# A nanobody against a TerB family tellurite resistance protein

The target was a TerB family tellurite resistance protein from Cytophagales, possibly a single domain of it, and the binder was a 120-residue nanobody. All structures and binding effects described here were computed, not measured. Residues are numbered sequentially along each chain, not by an antibody scheme.

Target sequence: MKFENRDIFEQIGTLFYAIAAEQHVKPLEVAELKMLISRDWLPRNLDQTKSFVSDETHFILTTLDTLQAAETPARAAFNQFVGFYKLHPEVFTSDLTQRILDTARDITRIFRADNPLDNANLVALKALFSPENVNS

Starting nanobody: QVQLVETGGGLVQAGGSLRLSCAASGNIFDFDIDGWFRQAPGKQRELVAAITEDGNTVYADSVKGRFTISRDNTKGSVYLQMNSLKPEDTAVYYCAASNLRRRRGSGLYWGRGTQVTVSS

Predicted structure:
Amino acid sequence: MKFENRDIFEQIGTLFYAIAAEQHVKPLEVAELKMLISRDWLPRNLDQTKSFVSDETHFILTTLDTLQAAETPARAAFNQFVGFYKLHPEVFTSDLTQRILDTARDITRIFRADNPLDNANLVALKALFSPENVNS
Amino acid sequence: QVQLVETGGGLVQAGGSLRLSCAASGNIFDFDIDGWFRQAPGKQRELVAAITEDGNTVYADSVKGRFTISRDNTKGSVYLQMNSLKPEDTAVYYCAASNLRRRRGSGLYWGRGTQVTVSS
């Protein structure tokens, strides 16, 4: 069964919300998160690996608003992304998963709450995207 | 120290237009993204528009087709042309900029905001 680009990028937005929300959930953090995502995900003329169109970025950004308005728990959002990935790993190319990891690292760095567990989400994501998991 | 300064806010009737400007004071900055945000009373601050140094843009659904973000690459100044204004556009508008790609630290630079009031 095929998924629209909207479905895929809404799940990516769900993941980014989960990472940022686990640290702090404040209006200013959402604004800063949106700027970081816009920087990383808007297309660039000289960067062929970042060829996503602005509509995909828009799907990520609007998902953040929806999840914040619903006060979605960060753990539930994280588990939602993991479940989607495990069911449909084929829609996530290696370039896409690397781009997701790069942005997740930036979110963790910027929104750090000085919690010793700040890297737990990155460890979980690296394990999830491992080639061994794809082979199963 | 560098400050972002917004100008161009004010009172305007519905259907009117305003042009907001954002300029950095102090040292020359090489920002990789600039944005306009707004916050109405009792609401969360929302992204209105953003523009990368390469000129790529994103807009909130509520302003698409009415607002245009632009950037003067020579100065790094950022503008928001706001047309067909509605009372729902009433908010404090904030300029924001980032050099997250090139900075050791984190976070955004924010302006102090400019009030936009749209009367019916």
């Amino acid at each position: 069964m095929k998924f629209e680009n909207r479905d895929i990028f809404e799940q990516i937005g769900t993941l980014f919300y989960a990472i940022a929300a686990e640290q702090h959930v404040k209006p200013l953090e959402v604004a800063e998160l949106k700027m970081l995502i816009s920087r990383d995900w808007l297309p660039r003329n000289l960067d062929q690996t970042k060829s996503f169109v602005s509509d995909e970025t828009h799907f990520i950004l609007t998902t953040l608003d929806t999840l914040q308005a619903a006060e979605t728990p960060a753990r539930a959002a994280f588990n939602q992304f993991v479940g989607f990935y495990k069911l449909h790993p084929e829609v996530f190319t290696s370039d896409l998963t690397q781009r997701i990891l790069d942005t997740a690292r930036d979110i963790t760095r910027i929104f750090r709450a000085d919690n010793p567990l700040d890297n737990a989400n990155l460890v979980a994501l690296k394990a999830l995207f491992s080639p061994e998991n794809v082979n199963s | 120290q560098v400050q972002l300064v917004e100008t161009g806010g004010g009172l305007v009737q519905a259907g009117g237009s305003l042009r907001l400007s954002c300029a950095a004071s102090g040292n020359i900055f090489d920002f990789d993204i600039d944005g306009w945000f707004r916050q109405a009373p009792g609401k969360q601050r929302e992204l209105v528009a953003a523009i990368t140094e390469d000129g790529n843009t994103v807009y909130a659904d509520s302003v698409k087709g009415r607002f245009t973000i632009s950037r003067d690459n020579t100065k790094g100044s950022v503008y928001l042309q706001m047309n067909s204004l509605k009372p729902e556009d009433t908010a404090v508008y904030y300029c924001a900029a980032s050099n997250l790609r090139r900075r050791r630290g984190s976070g955004l630079y924010w302006g102090r905001g400019t009030q936009v009031t749209v009367s019916s």

The starting design lay across the target helix bearing Ala31, Glu32, Met35 and Arg39. The nanobody's Asp32 and Ile33 (CDR1), Phe37, Leu47 and Trp110 (framework), and Leu100 and Leu108 (CDR3) lined this helix, with Leu100 also reaching target Ile110. In CDR2, Thr52, Asn56 and Val58 gathered around Leu42 in a target loop. This design was the current lead at the outset.

## Trial 1: T52Y/D54N/V58M

T52Y/D54N/V58M was expected to be a much weaker binder and was dropped. Binder Thr52 and Val58 had rested against target Leu42, while Asp54 grazed target Arg44. The variant could not be placed reliably. Longer side chains may have crowded the leucine, but the three CDR2 mutations could not be separated.

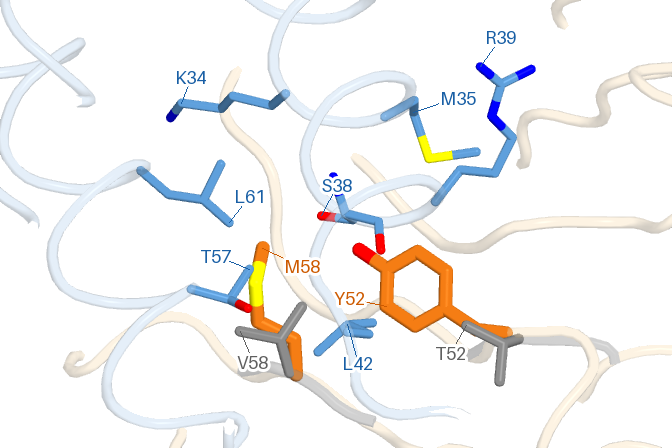
V58M and T52Y overlaid on the earlier pose near target Leu42 and Leu61, with old side chains gray, new ones orange and target residues blue. Each close-up shows one of several predicted models, with close polar atoms joined by dashes; the text follows the consensus of the predictions, so the two can differ.

## Trial 2: I33R/D34S/G107E

I33R/D34S/G107E was predicted to destabilize the complex severely and was discarded. Binder Ile33 had lain against target Met35, Ser38 and Arg39, and Gly107 had skirted target Glu32. No dependable pose emerged. Arginine near Arg39 and glutamate near Glu32 would each bring like charges together, a possible cause.

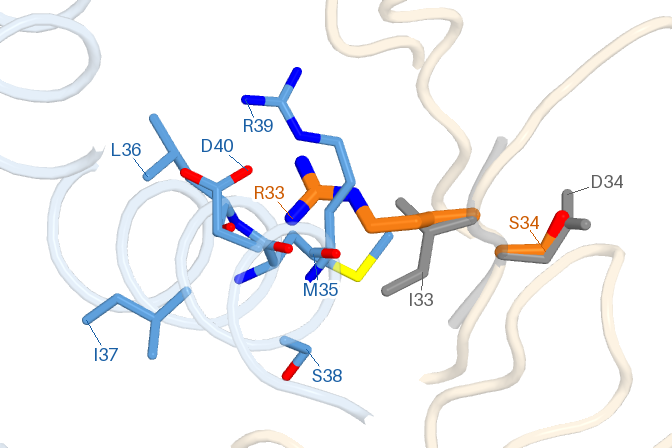
I33R and D34S overlaid on the earlier pose beside target Met35, Ser38 and Arg39.

## Trial 3: D54E/V58I

With D54E/V58I the modelled interaction got stronger, and the variant became the current lead. Binder Ile58 kept target Leu42 and traded Leu61 for Thr57 and His58, while Glu54 still only brushed target Arg44. Binder Ser106 gained a hydrogen bond to target Glu32. Isoleucine's extra carbon may have filled its site better, though neither mutation was tested alone.

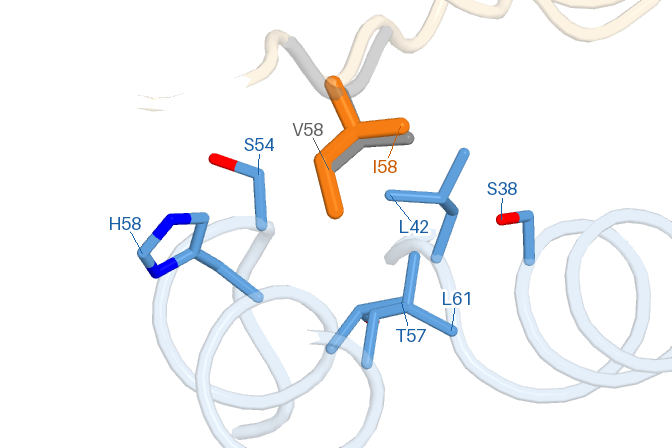
V58I among target Leu42, Thr57, His58 and Leu61.

## Trial 4: I33A/I58N/S106A

I33A/I58N/S106A was predicted to be very harmful, so the lead stood. The mutations removed nonpolar bulk facing target Met35 and Leu42, along with the hydroxyl that bonded to target Glu32. The pose became uncertain, and any of these losses could have contributed.

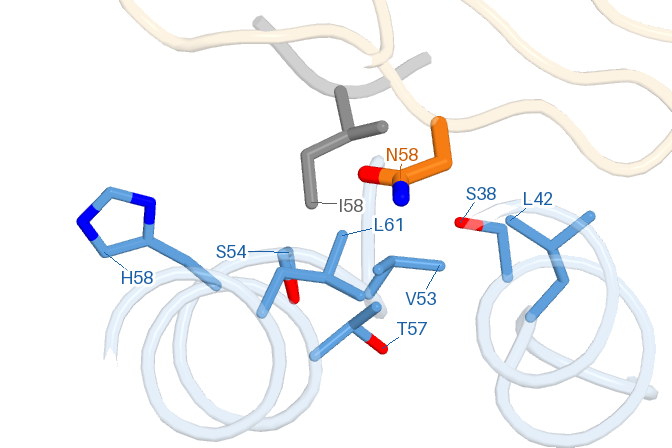
I58N near target Leu42, Thr57 and His58.

## Trial 5: N56G/I58N

For N56G/I58N the modelled interaction got far weaker, and the pair was rejected. Binder Asn56 had touched target Leu42 and hydrogen-bonded to the backbone of Pro43. The variant found no convincing placement. Its recurring I58N was suspect, since an amide is a poor substitute for a hydrocarbon against leucine.

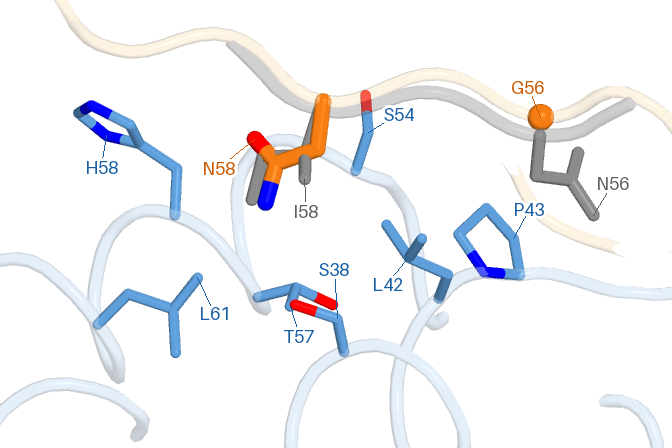
I58N and N56G overlaid on the earlier pose near target Leu42, Pro43 and His58.

## Trial 6: T57G/R104K/S106H

T57G/R104K/S106H was expected to be a far weaker binder and was set aside. Binder Ser106 had bonded to target Glu32, but Thr57 had only grazed target Leu42, and Arg104 had no lasting contact. With no trustworthy model of the variant, the contacts left the size of the effect unexplained.

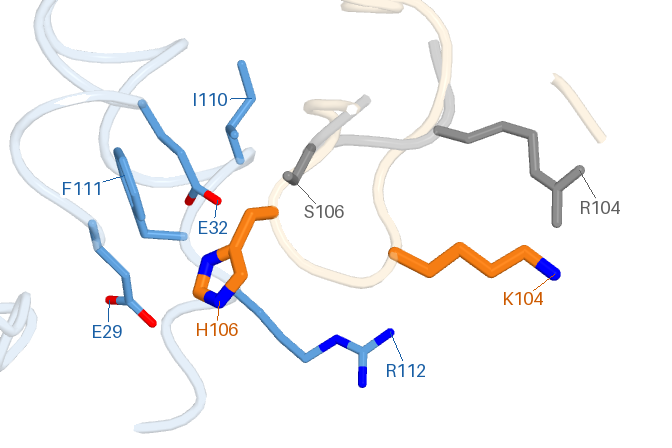
S106H and R104K near target Glu32, Ile110 and Phe111.

## Trial 7: L108F

L108F, in CDR3, was predicted to stabilize the complex and was carried forward. The phenylalanine retained target Glu32 and Met35 while giving up Ala31. Binder Ala96 now met Met35, and Trp110 replaced Ser106 as the hydrogen-bond partner of Glu32. The broad ring probably suited methionine's flexible, sulfur-bearing side chain and helped its neighbours settle.

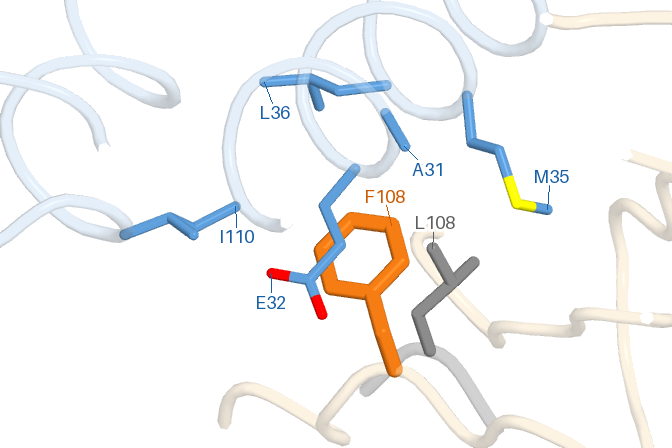
L108F beside target Ala31, Glu32 and Met35.

## Trial 8: I33E/N56F

I33E/N56F was predicted to destabilize the complex greatly and was not kept. It put a charge where binder Ile33 had covered target Met35, and removed the amide that bonded to the backbone of target Pro43. No reliable pose remained. Even with target Arg39 nearby, partly burying a carboxylate may have been costly.

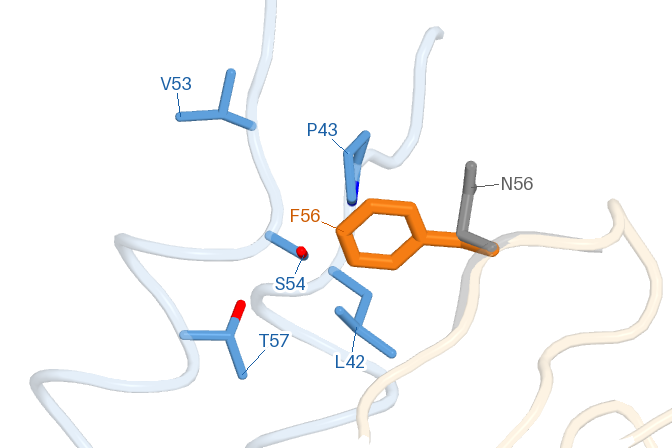
N56F overlaid on the earlier pose near target Leu42 and Pro43.

## Trial 9: I33Q/T52S

The modelled interaction got much weaker with I33Q/T52S, leaving the lead unchanged. Binder Gln33 still reached target Met35 and Arg39 but lost Ser38, while Ser52, lacking threonine's methyl group, only skimmed target Leu42. Poorer nonpolar coverage plausibly outweighed a new contact between binder Leu100 and target Ile110.

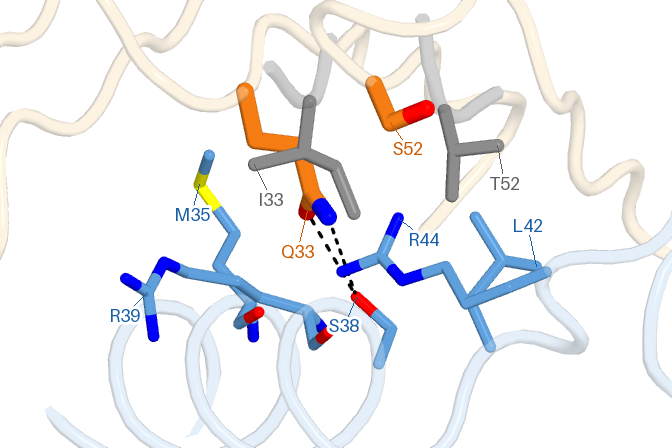
I33Q and T52S near target Met35, Ser38, Arg39 and Leu42.

## Trial 10: N56G/S98F

N56G/S98F was expected to be a stronger binder and became the current lead. Binder Ser98 had scarcely reached target Met35, whereas Phe98 nestled against target Leu36 and Ile110. Binder Leu100 shifted from Leu36 to Ile110, and Glu54 closed on target Arg44, although Gly56 gave up the bond to target Pro43. The new hydrophobic contacts were the likeliest benefit, but were not isolated. Glycine's acceptance here added to the suspicion of I58N in trial 5.

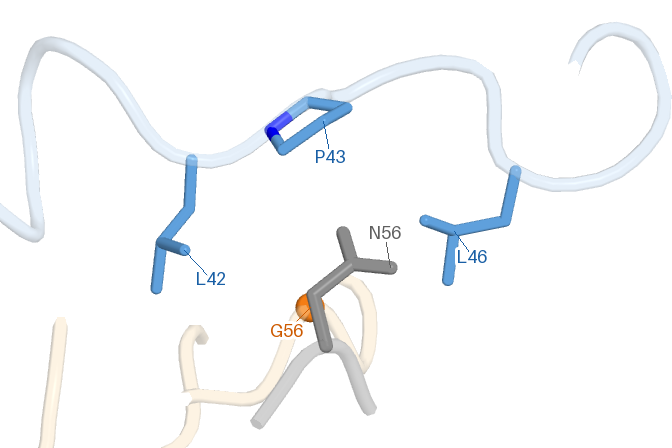
N56G beside target Leu42, Pro43 and Leu46.

## Trial 11: A50N/G107S

A50N/G107S was predicted to be harmless but no real help, and the lead was retained. Neither original residue had held a steady contact. Asn50, in CDR2, formed a hydrogen bond to target Ser38, and binder Ser107 brushed target Ile110. The new bond may only have repaid the cost of stripping water from its partners.

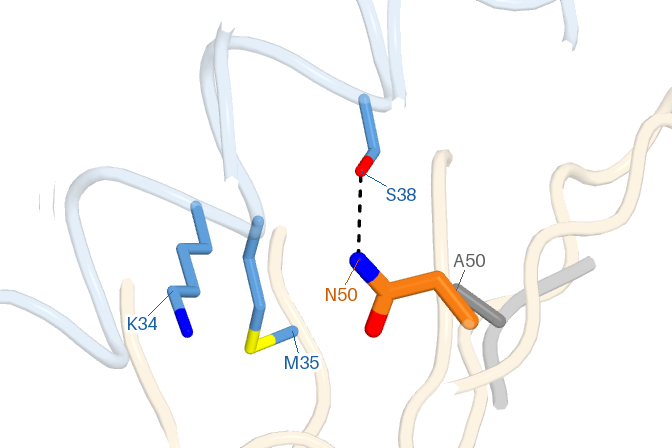
A50N near target Lys34, Met35 and Ser38.

## Trial 12: Y59F/A97I

Y59F/A97I was predicted to be harmful and was dropped. Before and after, binder position 59 made only glancing contact with target His58, as did position 97 with target Met35. The contacts did not explain the decline, which may have arisen within the nanobody itself.

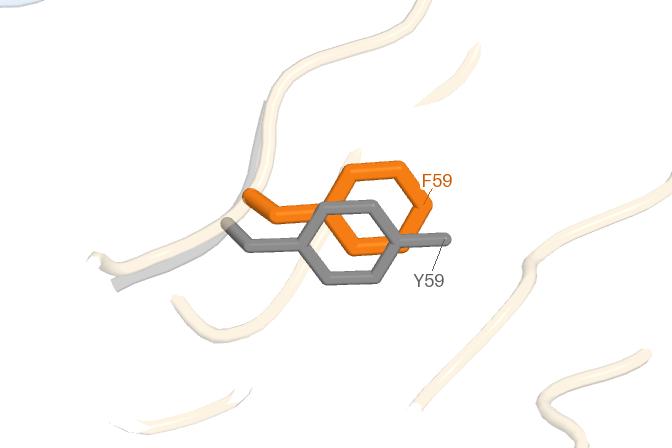
Y59F, with no target residue close enough to be drawn.

## Trial 13: A97L/F108Y

A97L/F108Y was expected to be a much weaker binder and was rejected. By now binder Phe108 touched target Glu32, Met35, Ile110 and Phe111. Tyrosine gained a hydrogen bond to Glu32 but lost the hydrophobic partners, and binder Phe98 also left Ile110. The hydroxyl may have drawn the ring off its nonpolar patch, though Leu97, which made no lasting target contact, could share the blame.

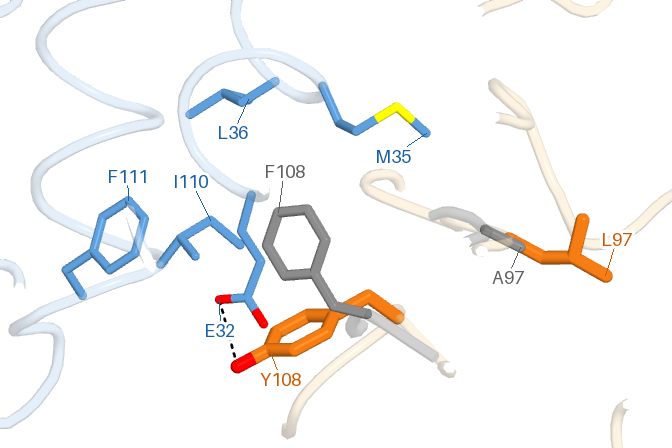
F108Y and A97L near target Glu32, Met35, Ile110 and Phe111.

## Trial 14: G35R

G35R alone was predicted to destabilize the complex sharply and was discarded. Binder Gly35, in CDR1, had sat just within reach of target Met35. The variant had no credible pose, suggesting that there was no room for a long, charged side chain against this helix.

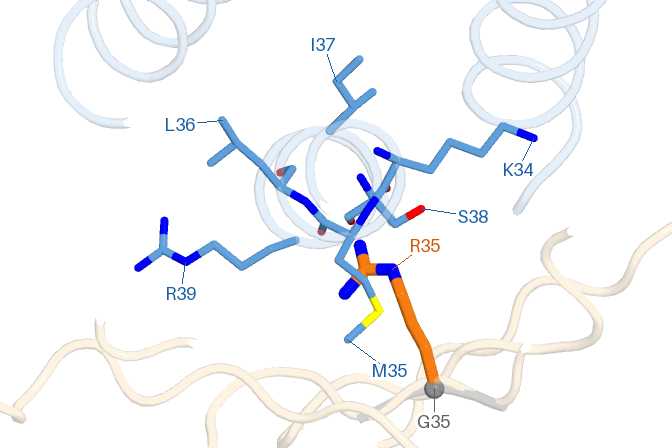
G35R overlaid on the earlier pose beside target Lys34, Met35 and Ser38.

## Trial 15: I33F/F108Y

With I33F/F108Y the modelled interaction got far weaker, and the lead stayed. Both binder positions had bordered target Met35, and the variant could not be positioned with confidence. A ring at 33 may have been too bulky, but the accompanying tyrosine prevented a firm conclusion.

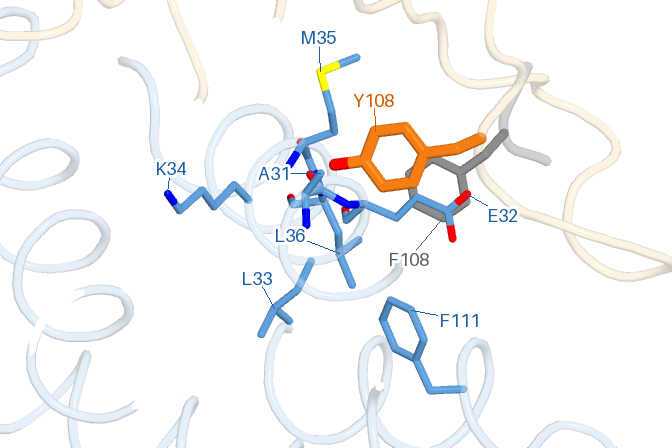
F108Y overlaid on the earlier pose near target Glu32, Met35 and Phe111.

## Trial 16: T52S/T57D/F108Y

T52S/T57D/F108Y was predicted to be very harmful and was set aside. It trimmed binder Thr52 beside target Leu42, added a charge at the rim of that site and made ring 108 more polar. The pose was unresolved. Every variant with F108Y had fared poorly, though always alongside other mutations.

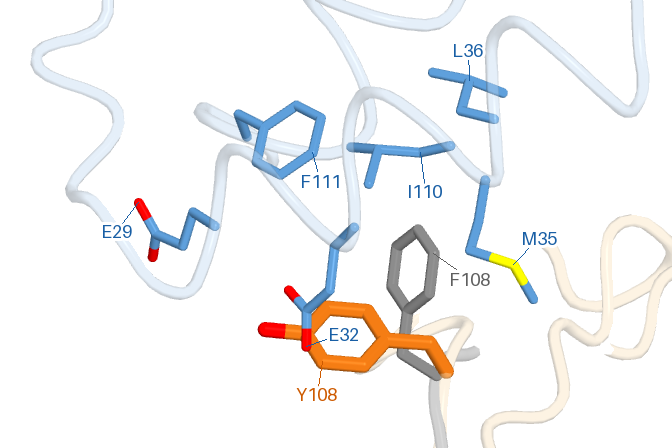
F108Y overlaid on the earlier pose near target Glu32, Met35, Ile110 and Phe111.

## Trial 17: D32S/I58A/L100T

D32S/I58A/L100T was expected to be a far weaker binder and was not adopted. Binder Asp32 had formed a salt bridge with target Arg39, Leu100 had spanned target Arg39 and Ile110, and Ile58 had covered target Leu42. No dependable pose survived, perhaps because shorter side chains loosened several anchors at once.

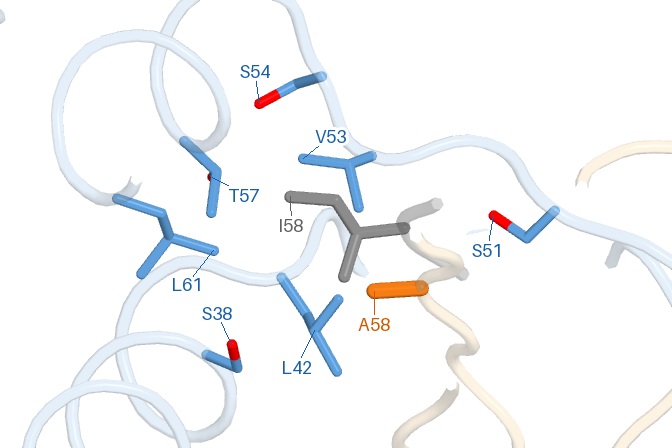
I58A near target Leu42, Thr57 and Leu61.

## Trial 18: I33V/A50N/G107S

I33V/A50N/G107S was predicted to stabilize the complex and became the current lead. Binder Val33 kept target Met35 and Arg39 but released Ser38, to which Asn50 hydrogen-bonded. Binder Ser107 settled against target Ile110, Ile58 gained target Leu61, and Ala96 and Phe98 met Met35. Since A50N/G107S had been neutral in trial 11, I33V made the difference in this background. The smaller valine may have let the surfaces close while staying nonpolar.

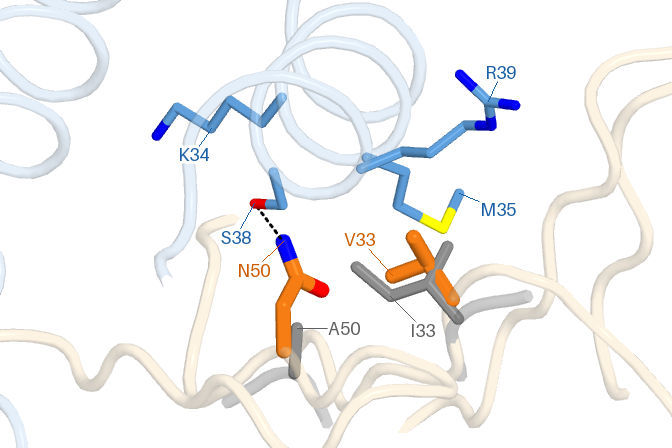
I33V and A50N beside target Met35, Ser38 and Arg39.

## The final design

The best design overall came from trial 18 and carried I33V/A50N/D54E/N56G/V58I/S98F/G107S/L108F. It had a confidently modelled interface and was expected to be a much stronger binder than the start.

Final nanobody: QVQLVETGGGLVQAGGSLRLSCAASGNIFDFDVDGWFRQAPGKQRELVANITEEGGTIYADSVKGRFTISRDNTKGSVYLQMNSLKPEDTAVYYCAAFNLRRRRGSSFYWGRGTQVTVSS

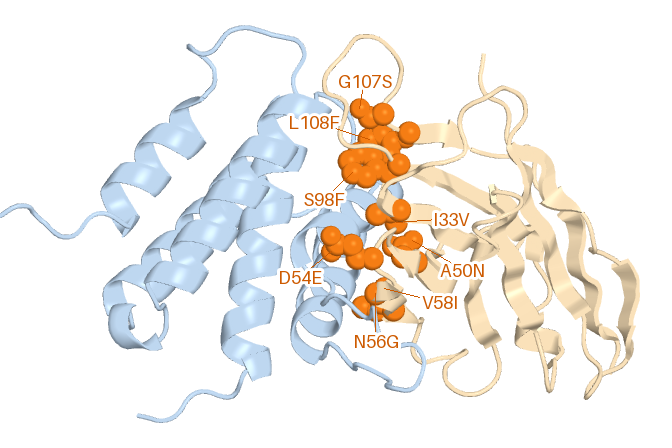
The whole final complex, with the target pale blue, the binder pale orange and side chains that differ from the start as orange spheres.

## What this target wants

The predictions favored nonpolar cover for target Met35 and the adjoining Leu36, Ile110 and Phe111. This came from a compact, branched residue at binder position 33, phenylalanines at 98 and 108, leucine at 100, and framework Phe37 and Trp110. Around target Leu42, they favored threonine at binder position 52 and isoleucine at 58.

Polar contacts bordered this core in the final model. Binder Asp32 and Glu54 formed salt bridges with target Arg39 and Arg44, while Gln44, Asn50 and Trp110 hydrogen-bonded to target Gln68, Ser38 and Glu32, respectively. An added hydrogen bond did not by itself guarantee a predicted gain.

The predictions argued most directly against arginine in place of binder Gly35. On the less certain evidence of combined mutations, they also disfavored polar, charged, aromatic or very small residues at 33, serine or tyrosine at 52, asparagine, alanine or methionine at 58, larger residues at 97, and tyrosine at 108.